Target, RsmH, the 16S rRNA (cytosine(1402)-N(4))-methyltransferase from Desulfovibrio: RFEEAIGDVGWGKVDAVLLDIGVSSLQLDEAERGFSFYGDGPLDMRMDQHSGAPSAWHWVNRESFDRLKECIATLGEEPQAGRIARAIVDARQKNPIDTTAQLAALVEKAYPPAWRAKARRHPATRTFQALRMAVNDELGELRRFLDAILGRLSLGGRLAVISFHSLEDRMVKQTMRYWAEGCRCPRHVPVCVCHHVPEVEILYKKPVQADDDELAVNPRASSAKLRAVEKIAEAVS
Starting nanobody, numbered sequentially along the chain: QVQLVESGGGLVQAGGSLRLSCAASGSEIIFFRTGWYRQAPGKQRELVAAIAVLGRTNYADSVKGRFTLSRDNAKNTVYLQMNSLKPEDTAVYYCNVKIRRDYWGQGTQVTVSS

A model of the two together, with the target as the first chain:
Amino acid sequence: RFEEAIGDVGWGKVDAVLLDIGVSSLQLDEAERGFSFYGDGPLDMRMDQHSGAPSAWHWVNRESFDRLKECIATLGEEPQAGRIARAIVDARQKNPIDTTAQLAALVEKAYPPAWRAKARRHPATRTFQALRMAVNDELGELRRFLDAILGRLSLGGRLAVISFHSLEDRMVKQTMRYWAEGCRCPRHVPVCVCHHVPEVEILYKKPVQADDDELAVNPRASSAKLRAVEKIAEAVS
Amino acid sequence: QVQLVESGGGLVQAGGSLRLSCAASGSEIIFFRTGWYRQAPGKQRELVAAIAVLGRTNYADSVKGRFTLSRDNAKNTVYLQMNSLKPEDTAVYYCNVKIRRDYWGQGTQVTVSS
């Protein structure tokens, strides 16, 4: 769920948009929807349980070892992805893994003891995050939002994006950098013939992060990064 | 600025294999739909294979089972492994990255002799 600041004129343009990419804490606490491993629930994780899309159960019980490993490694940035994927595939051969508690216990057992002793978060956190992102196509949704949003901003309008995952932050960063590019001619062309101008100005060269006071009130802010741009030119149609 | 460098084309006999490479710079390909299109003389450019942001691949029906798209995120490179080549596969093959608009490489010629 995303937040959008209200801007402006009635022609579908807005002066300001704030996108908070993080999963709402309400969804993380809903064990019956399968987002939380601190309470037991079905392996679902779909934001829209009626969508017909593959649930977390399908990912855990039906996807190949290679796809499951890639999901956990890439979307969860999980260093133990191989061990976890192997443990899941081996366990599901005996009986399906049906609940969040079953999955969390399995992931925790697969984690090397030395890594568990040093962990700052539950061993299953990255795996659940990866499955949530895969089930909901979260990178794809972010891609589609970014592709559409620049056209909805008025000139001088601003977009700010708060991300809580390094992968999302990198996608936002690279997209904003692309919007801020001037010349897009091939490198071998000695004089610019495209005449492309930057569409945005990047407002902070480094992402804005939470200060110590904010961290004391909201520990989740520790991973939050804010990036923002201002629209300075219309795209040429 | 996104730049795409294609390699691996050439002349090959029917039944043979080629591996096309597309090295990208200026953006990470994991964040964008990337792939390959081809254009035979007198025909419109057509999709051969693409890989989406989440790593799902799709293929033109005419190449399913013979061509394999893969990527190496560390090298920021997309590969098209082309097996069991047919004369009908003769075309200029273009690497493609879709950001807001399509970015194209300069193309690499693949010629399959009978």
Every structure and every binding outcome described here was computed from predicted models; nothing was measured.

The first mutant carried four substitutions in the binder, I30->L and F31->I in CDR1, V53->E in CDR2 and R101->E in CDR3. Its predicted binding was reduced relative to the starting design, which remained the current lead. In that lead, F31 lay across target residues L167, R170, M171 and Q174, I30 touched T74, V53 rested on L139 and R143, and R101 sat near the like-charged R184. The model found no reliable placement for the mutant, so no new contacts could be read. Loss of the broad aromatic ring at position 31 may have contributed, but the four changes cannot be separated.

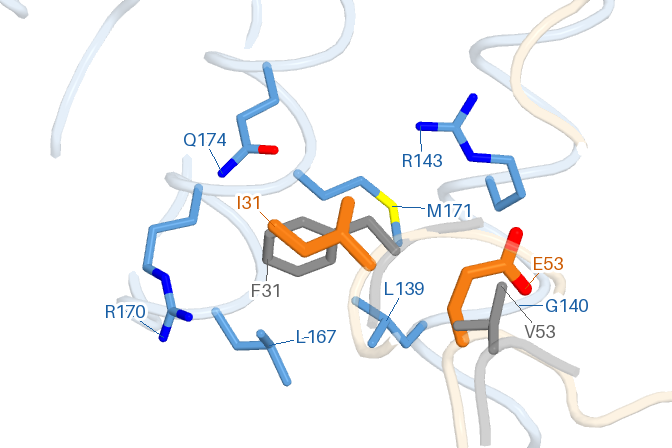
Close-up of F31->I and V53->E, with the old side chains in gray, the new ones in orange and target residues including L139, R143, L167, R170, M171 and Q174 in blue. Dashes in these pictures mark polar contacts in a single prediction; the text counts only contacts that most of the models share.

The next mutant had a single CDR2 substitution, L54->S. It was predicted to bind far more tightly and became the current lead. L54 had packed against the target's L75 and L139, whereas S54 made only slight contact with D137. Nearby, I30 now met L139 and V53 reached G140, while the binder's R56 no longer sat close to the like-charged R67. A small polar side chain probably suits the neighborhood of acidic D137 better than leucine does, although the contacts alone do not account for so large a gain.

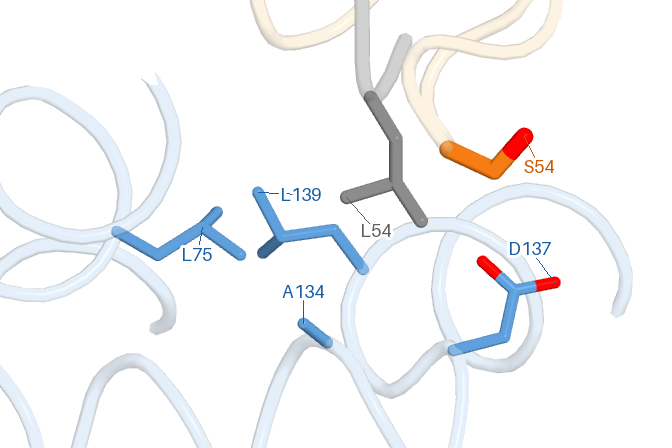
Close-up of L54->S, with target residues L75, A134, D137 and L139.

A mutant with E28->S in CDR1, S54->L in CDR2, and R100->E and R101->Y in CDR3 followed. It came out far behind in the prediction, and the current lead was kept. There, E28 paired with R170 through opposite charges and hydrogen-bonded to Q174 through both its side chain and its backbone. R100 packed on Y178 and formed a salt bridge with E199, and the side chain of R101 hydrogen-bonded to the backbone of V236. No dependable pose emerged for the mutant. Placing a glutamate at position 100, where the arginine had faced E199, would be expected to replace attraction with repulsion, but the share owed to each substitution is unknown.

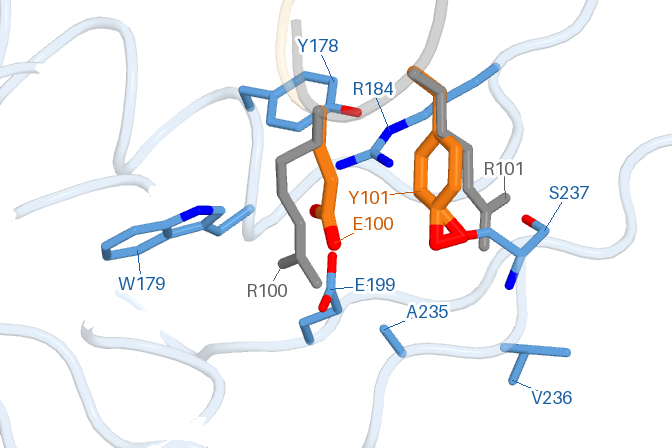
Close-up of R100->E and R101->Y, with target residues including Y178, R184, E199 and V236.

R33->N, in CDR1, was then tested alone. The predicted effect was positive, and N33 was carried forward in the current lead. R33 had made no lasting contact with the target, while N33 lightly touched R143. Elsewhere, R100 gained packing on L150 and E199, and the backbone of R101 hydrogen-bonded to R184. A shorter, uncharged side chain may be easier to accommodate near the positively charged R143.

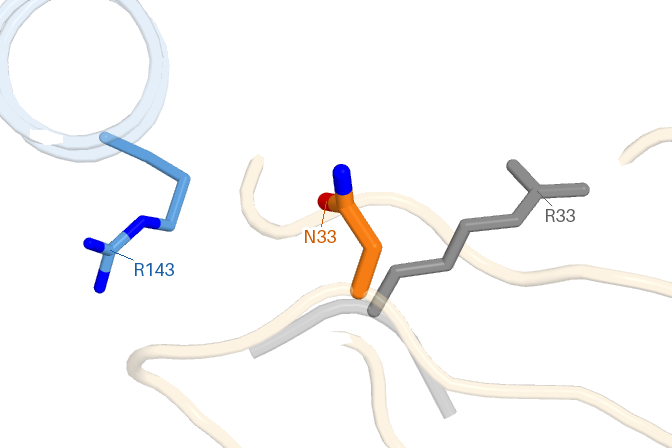
Close-up of R33->N, with target residue R143.

In the next mutant, R56->N replaced a CDR2 arginine. Predicted binding was essentially unchanged, and R56 was retained. Neither side chain held a steady contact with the target, which probably explains why losing the charge mattered so little.

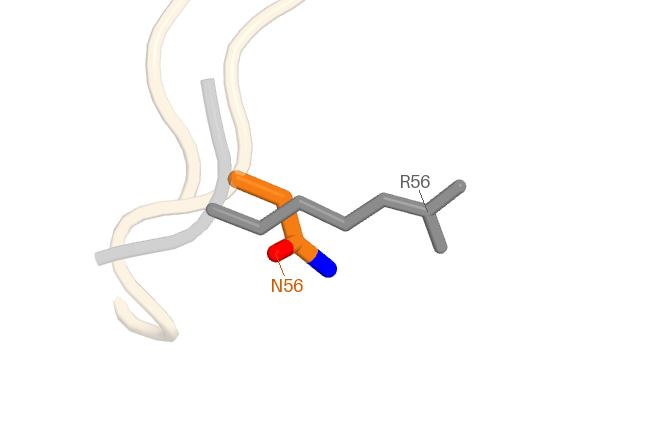
Close-up of R56->N, with no target residue close enough to be drawn.

I30->L was another single substitution, this time in CDR1. It too left predicted affinity about where it was, and the current lead kept I30. Isoleucine and leucine both packed on L139, and the side chain of Q1 gained a hydrogen bond to the backbone of R184. The two residues are similar in size and greasiness, so this contact probably tolerates either.

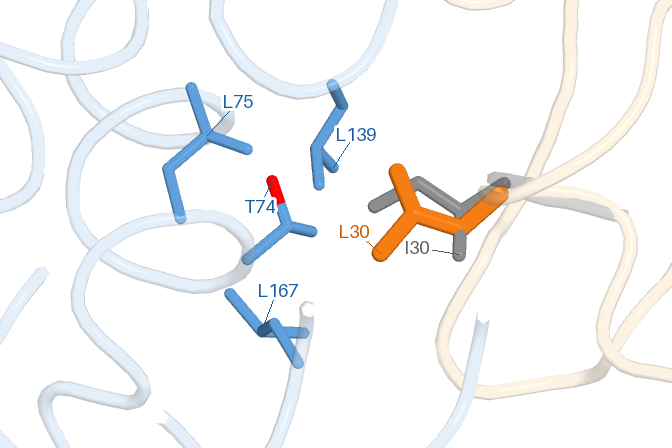
Close-up of I30->L, with target residues T74, L75, L139 and L167.

Another mutant combined E28->D in CDR1, A52->S and T57->I in CDR2, and Y103->R in CDR3. It was predicted to bind more tightly, and all four substitutions entered the current lead. D28 kept both hydrogen bonds to Q174 but gave up the salt bridge with R170. Positions 52 and 57 had no steady target contact before or after. Y103 had packed on Y178 and R184 and hydrogen-bonded to E181 and R184; R103 kept the packing and formed a salt bridge with E181, though it also brought a positive charge close to R184. S54 now hydrogen-bonded to D137, and the side chain of R101 did so to H196 and to the backbone of V197. The new charge pairing with E181 is a plausible source of the gain, but no variant isolated it.

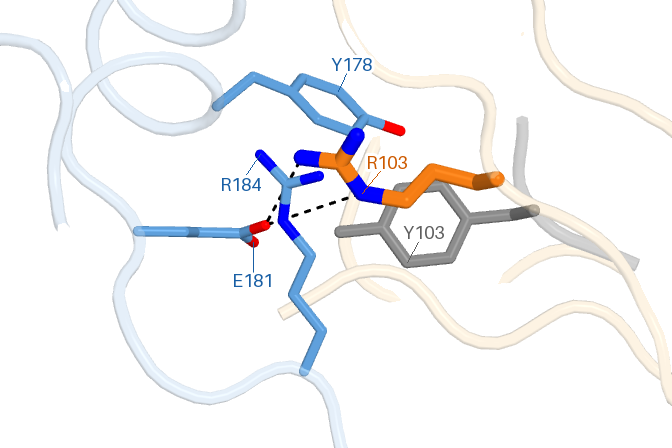
Close-up of Y103->R, with target residues Y178, E181 and R184.

F31->S then altered CDR1 by itself. This substitution was expected to reduce affinity by a wide margin, and F31 stayed. The backbone hydrogen bond from position 31 to R143 survived, as did contact with M171 and Q174, but S31 no longer reached L167 or R170. The whole pose shifted: I30 moved onto L167 and R170, V53 touched M171, and V2, S27 and F32 all lost their packing on Y178. Serine is probably too small and too polar to fill the space the phenyl ring had occupied.

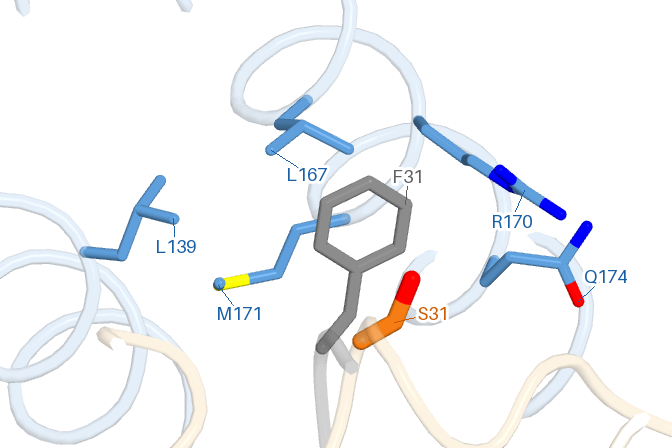
Close-up of F31->S, with target residues L139, L167, R170, M171 and Q174.

The following mutant brought together D28->E, S54->L, I99->L and R103->Y, three of which restored residues from earlier designs. Predicted binding was greatly reduced, and the current lead stood. E28 regained its salt bridge with R170 and kept its bonds to Q174, and L99 still packed on Y178 as I99 had. L54, however, exchanged the hydrogen bond to D137 for packing on A134 and D137, and Y103 lost contact with both E181 and R184. V2 and S27 also came away from Y178. The loss of polar and charged partners for D137 and E181 may have outweighed the regained salt bridge, though the substitutions were not tested apart.

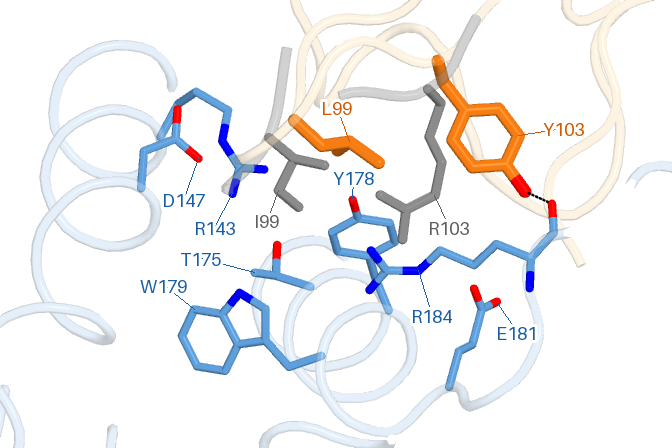
Close-up of R103->Y and I99->L, with target residues including Y178, W179, E181 and R184.

D28->E, F31->L, S54->L and R103->Y made up the next mutant. It, too, was predicted to bind much more weakly, leaving the current lead in place. L31 touched the same four residues as F31 and kept the backbone hydrogen bond to R143, while E28 again paired with R170. L54 lost the hydrogen bond to D137, and Y103 hydrogen-bonded to R184 but no longer engaged E181. The side chain of R101 also dropped its bond to the backbone of V197. As leucine kept the contacts listed for position 31, they do not show whether that substitution did harm.

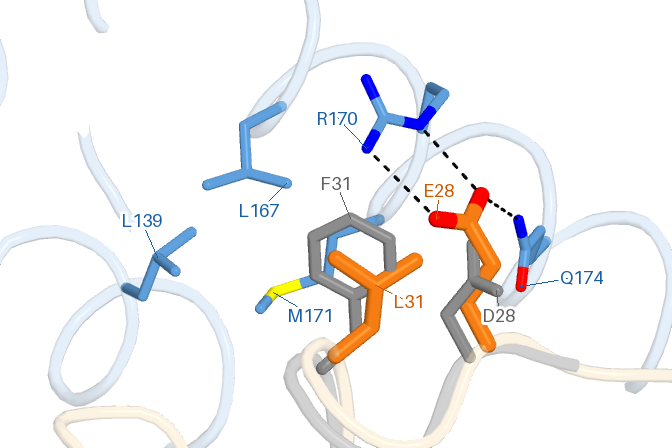
Close-up of F31->L and D28->E, with target residues L139, L167, R170, M171 and Q174.

I99->Y was a lone substitution in CDR3. The mutant came out behind in the prediction, and I99 was kept. Both side chains packed on Y178, but with tyrosine in place V2, S27 and F32 all lost their contacts with that same residue. The bulkier ring may have crowded them away from a surface they had shared.

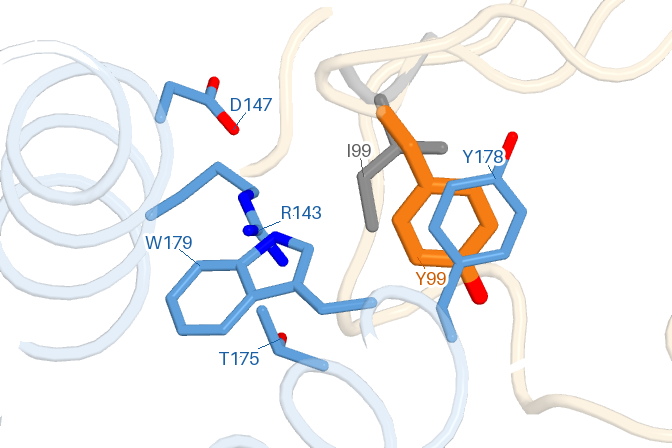
Close-up of I99->Y, with target residues R143, D147, T175, Y178 and W179.

The next mutant joined D28->A and F31->H in CDR1 with V53->Q and S54->Y in CDR2. A large drop in affinity was predicted, and none of the four was adopted. In the current lead, the side chain of D28 hydrogen-bonded to Q174, F31 covered L167, R170, M171 and Q174, V53 packed on L139, G140 and R143, and S54 bonded to D137. The mutant had no trustworthy pose to compare. Alanine cannot make the side-chain hydrogen bond that D28 had made, which may be one part of the loss.

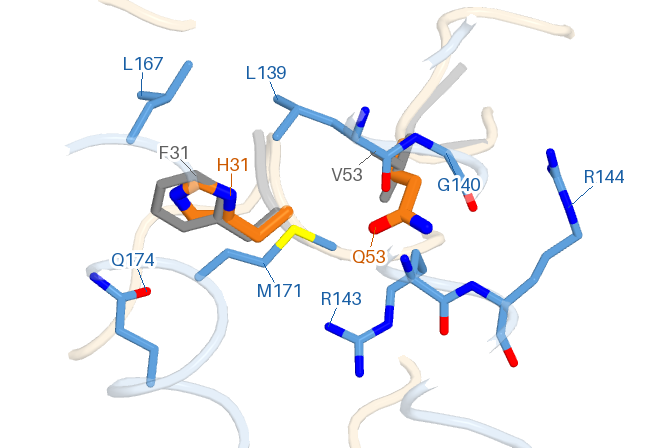
Close-up of F31->H and V53->Q, with the variant laid onto the earlier design's pose and target residues including L139, R143, L167, M171 and Q174.

S27->K, F31->M, V53->D and S54->A were then combined. This mutant was also expected to bind far more weakly, and the current lead was unchanged. S27 had packed on Y178, and the other three positions had the contacts just described. Again the modelling gave no reliable arrangement. An aspartate at position 53 would put a charge where valine had met the greasy L139, a likely but unproven contributor.

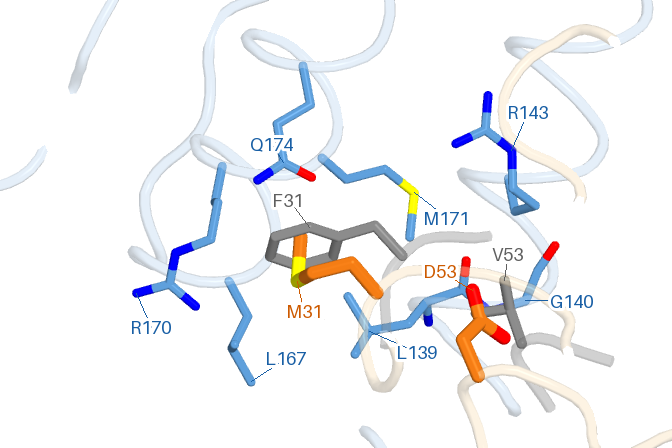
Close-up of F31->M and V53->D, with target residues including L139, G140, R143, L167, R170, M171 and Q174.

A further mutant contained D28->E, F31->L and N33->G in CDR1 and R103->Y in CDR3. Its predicted binding fell sharply, so the current lead was retained. E28 recovered the salt bridge with R170, and Y103 held a hydrogen bond to E181 in place of the salt bridge. L31 kept L167, R170 and M171 but lost Q174, and G33 had no steady contact where N33 had lightly touched R143 and D147. V2, S27 and F32 again left Y178. The thinner cover from leucine may have played a part, but this combination does not isolate it.

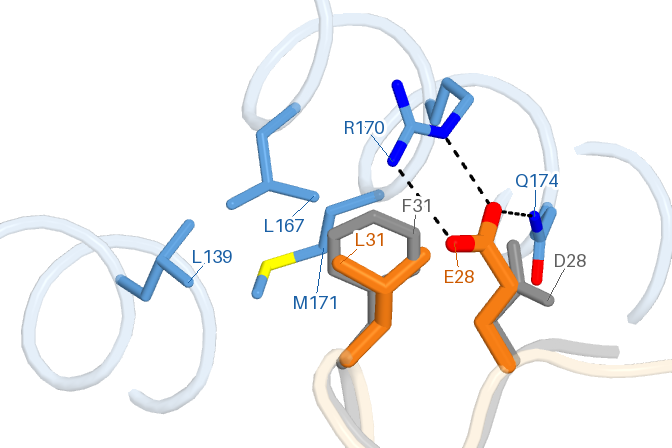
Close-up of F31->L and D28->E, with target residues L139, L167, R170, M171 and Q174.

The best design overall was therefore the mutant that introduced D28, S52, I57 and R103 on top of S54 and N33. It was predicted to bind far more tightly than the starting nanobody.
Final design: QVQLVESGGGLVQAGGSLRLSCAASGSDIIFFNTGWYRQAPGKQRELVAAISVSGRINYADSVKGRFTLSRDNAKNTVYLQMNSLKPEDTAVYYCNVKIRRDRWGQGTQVTVSS

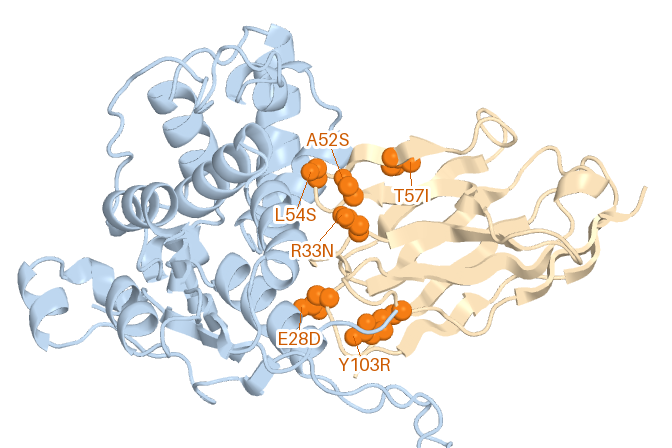
The whole final complex, with the target in pale blue, the binder in pale orange and the side chains that differ from the start as orange spheres.

Taken together, the predictions favor a binder that sets a large aromatic residue at position 31 against L167, R170, M171 and Q174. Serine there was clearly unfavorable on its own; isoleucine, leucine, histidine and methionine appeared only in weaker combinations. Position 54 favors a small polar side chain beside D137, and leucine was the poorer choice in the one direct comparison. At position 53, valine suits L139, and the acidic or amide replacements occurred only in mutants that fared worse. Position 30 accepts isoleucine or leucine, while position 99 favors isoleucine over tyrosine near the shared Y178 surface. Asparagine is preferred to arginine at position 33.

Charge also appears to matter. Arginines at 100 and 101 can pair with E199, and one at 103 with E181, although no single substitution tested these pairings. Position 28 favors a side chain able to hydrogen-bond to Q174; aspartate came with a gain, but its advantage over glutamate remains unresolved. Position 56 seems free to vary. What the predictions advise against is shrinking the aromatic at 31, restoring leucine at 54, crowding Y178 with a bulkier residue at 99 and, more tentatively, placing acidic residues at 53 or 100.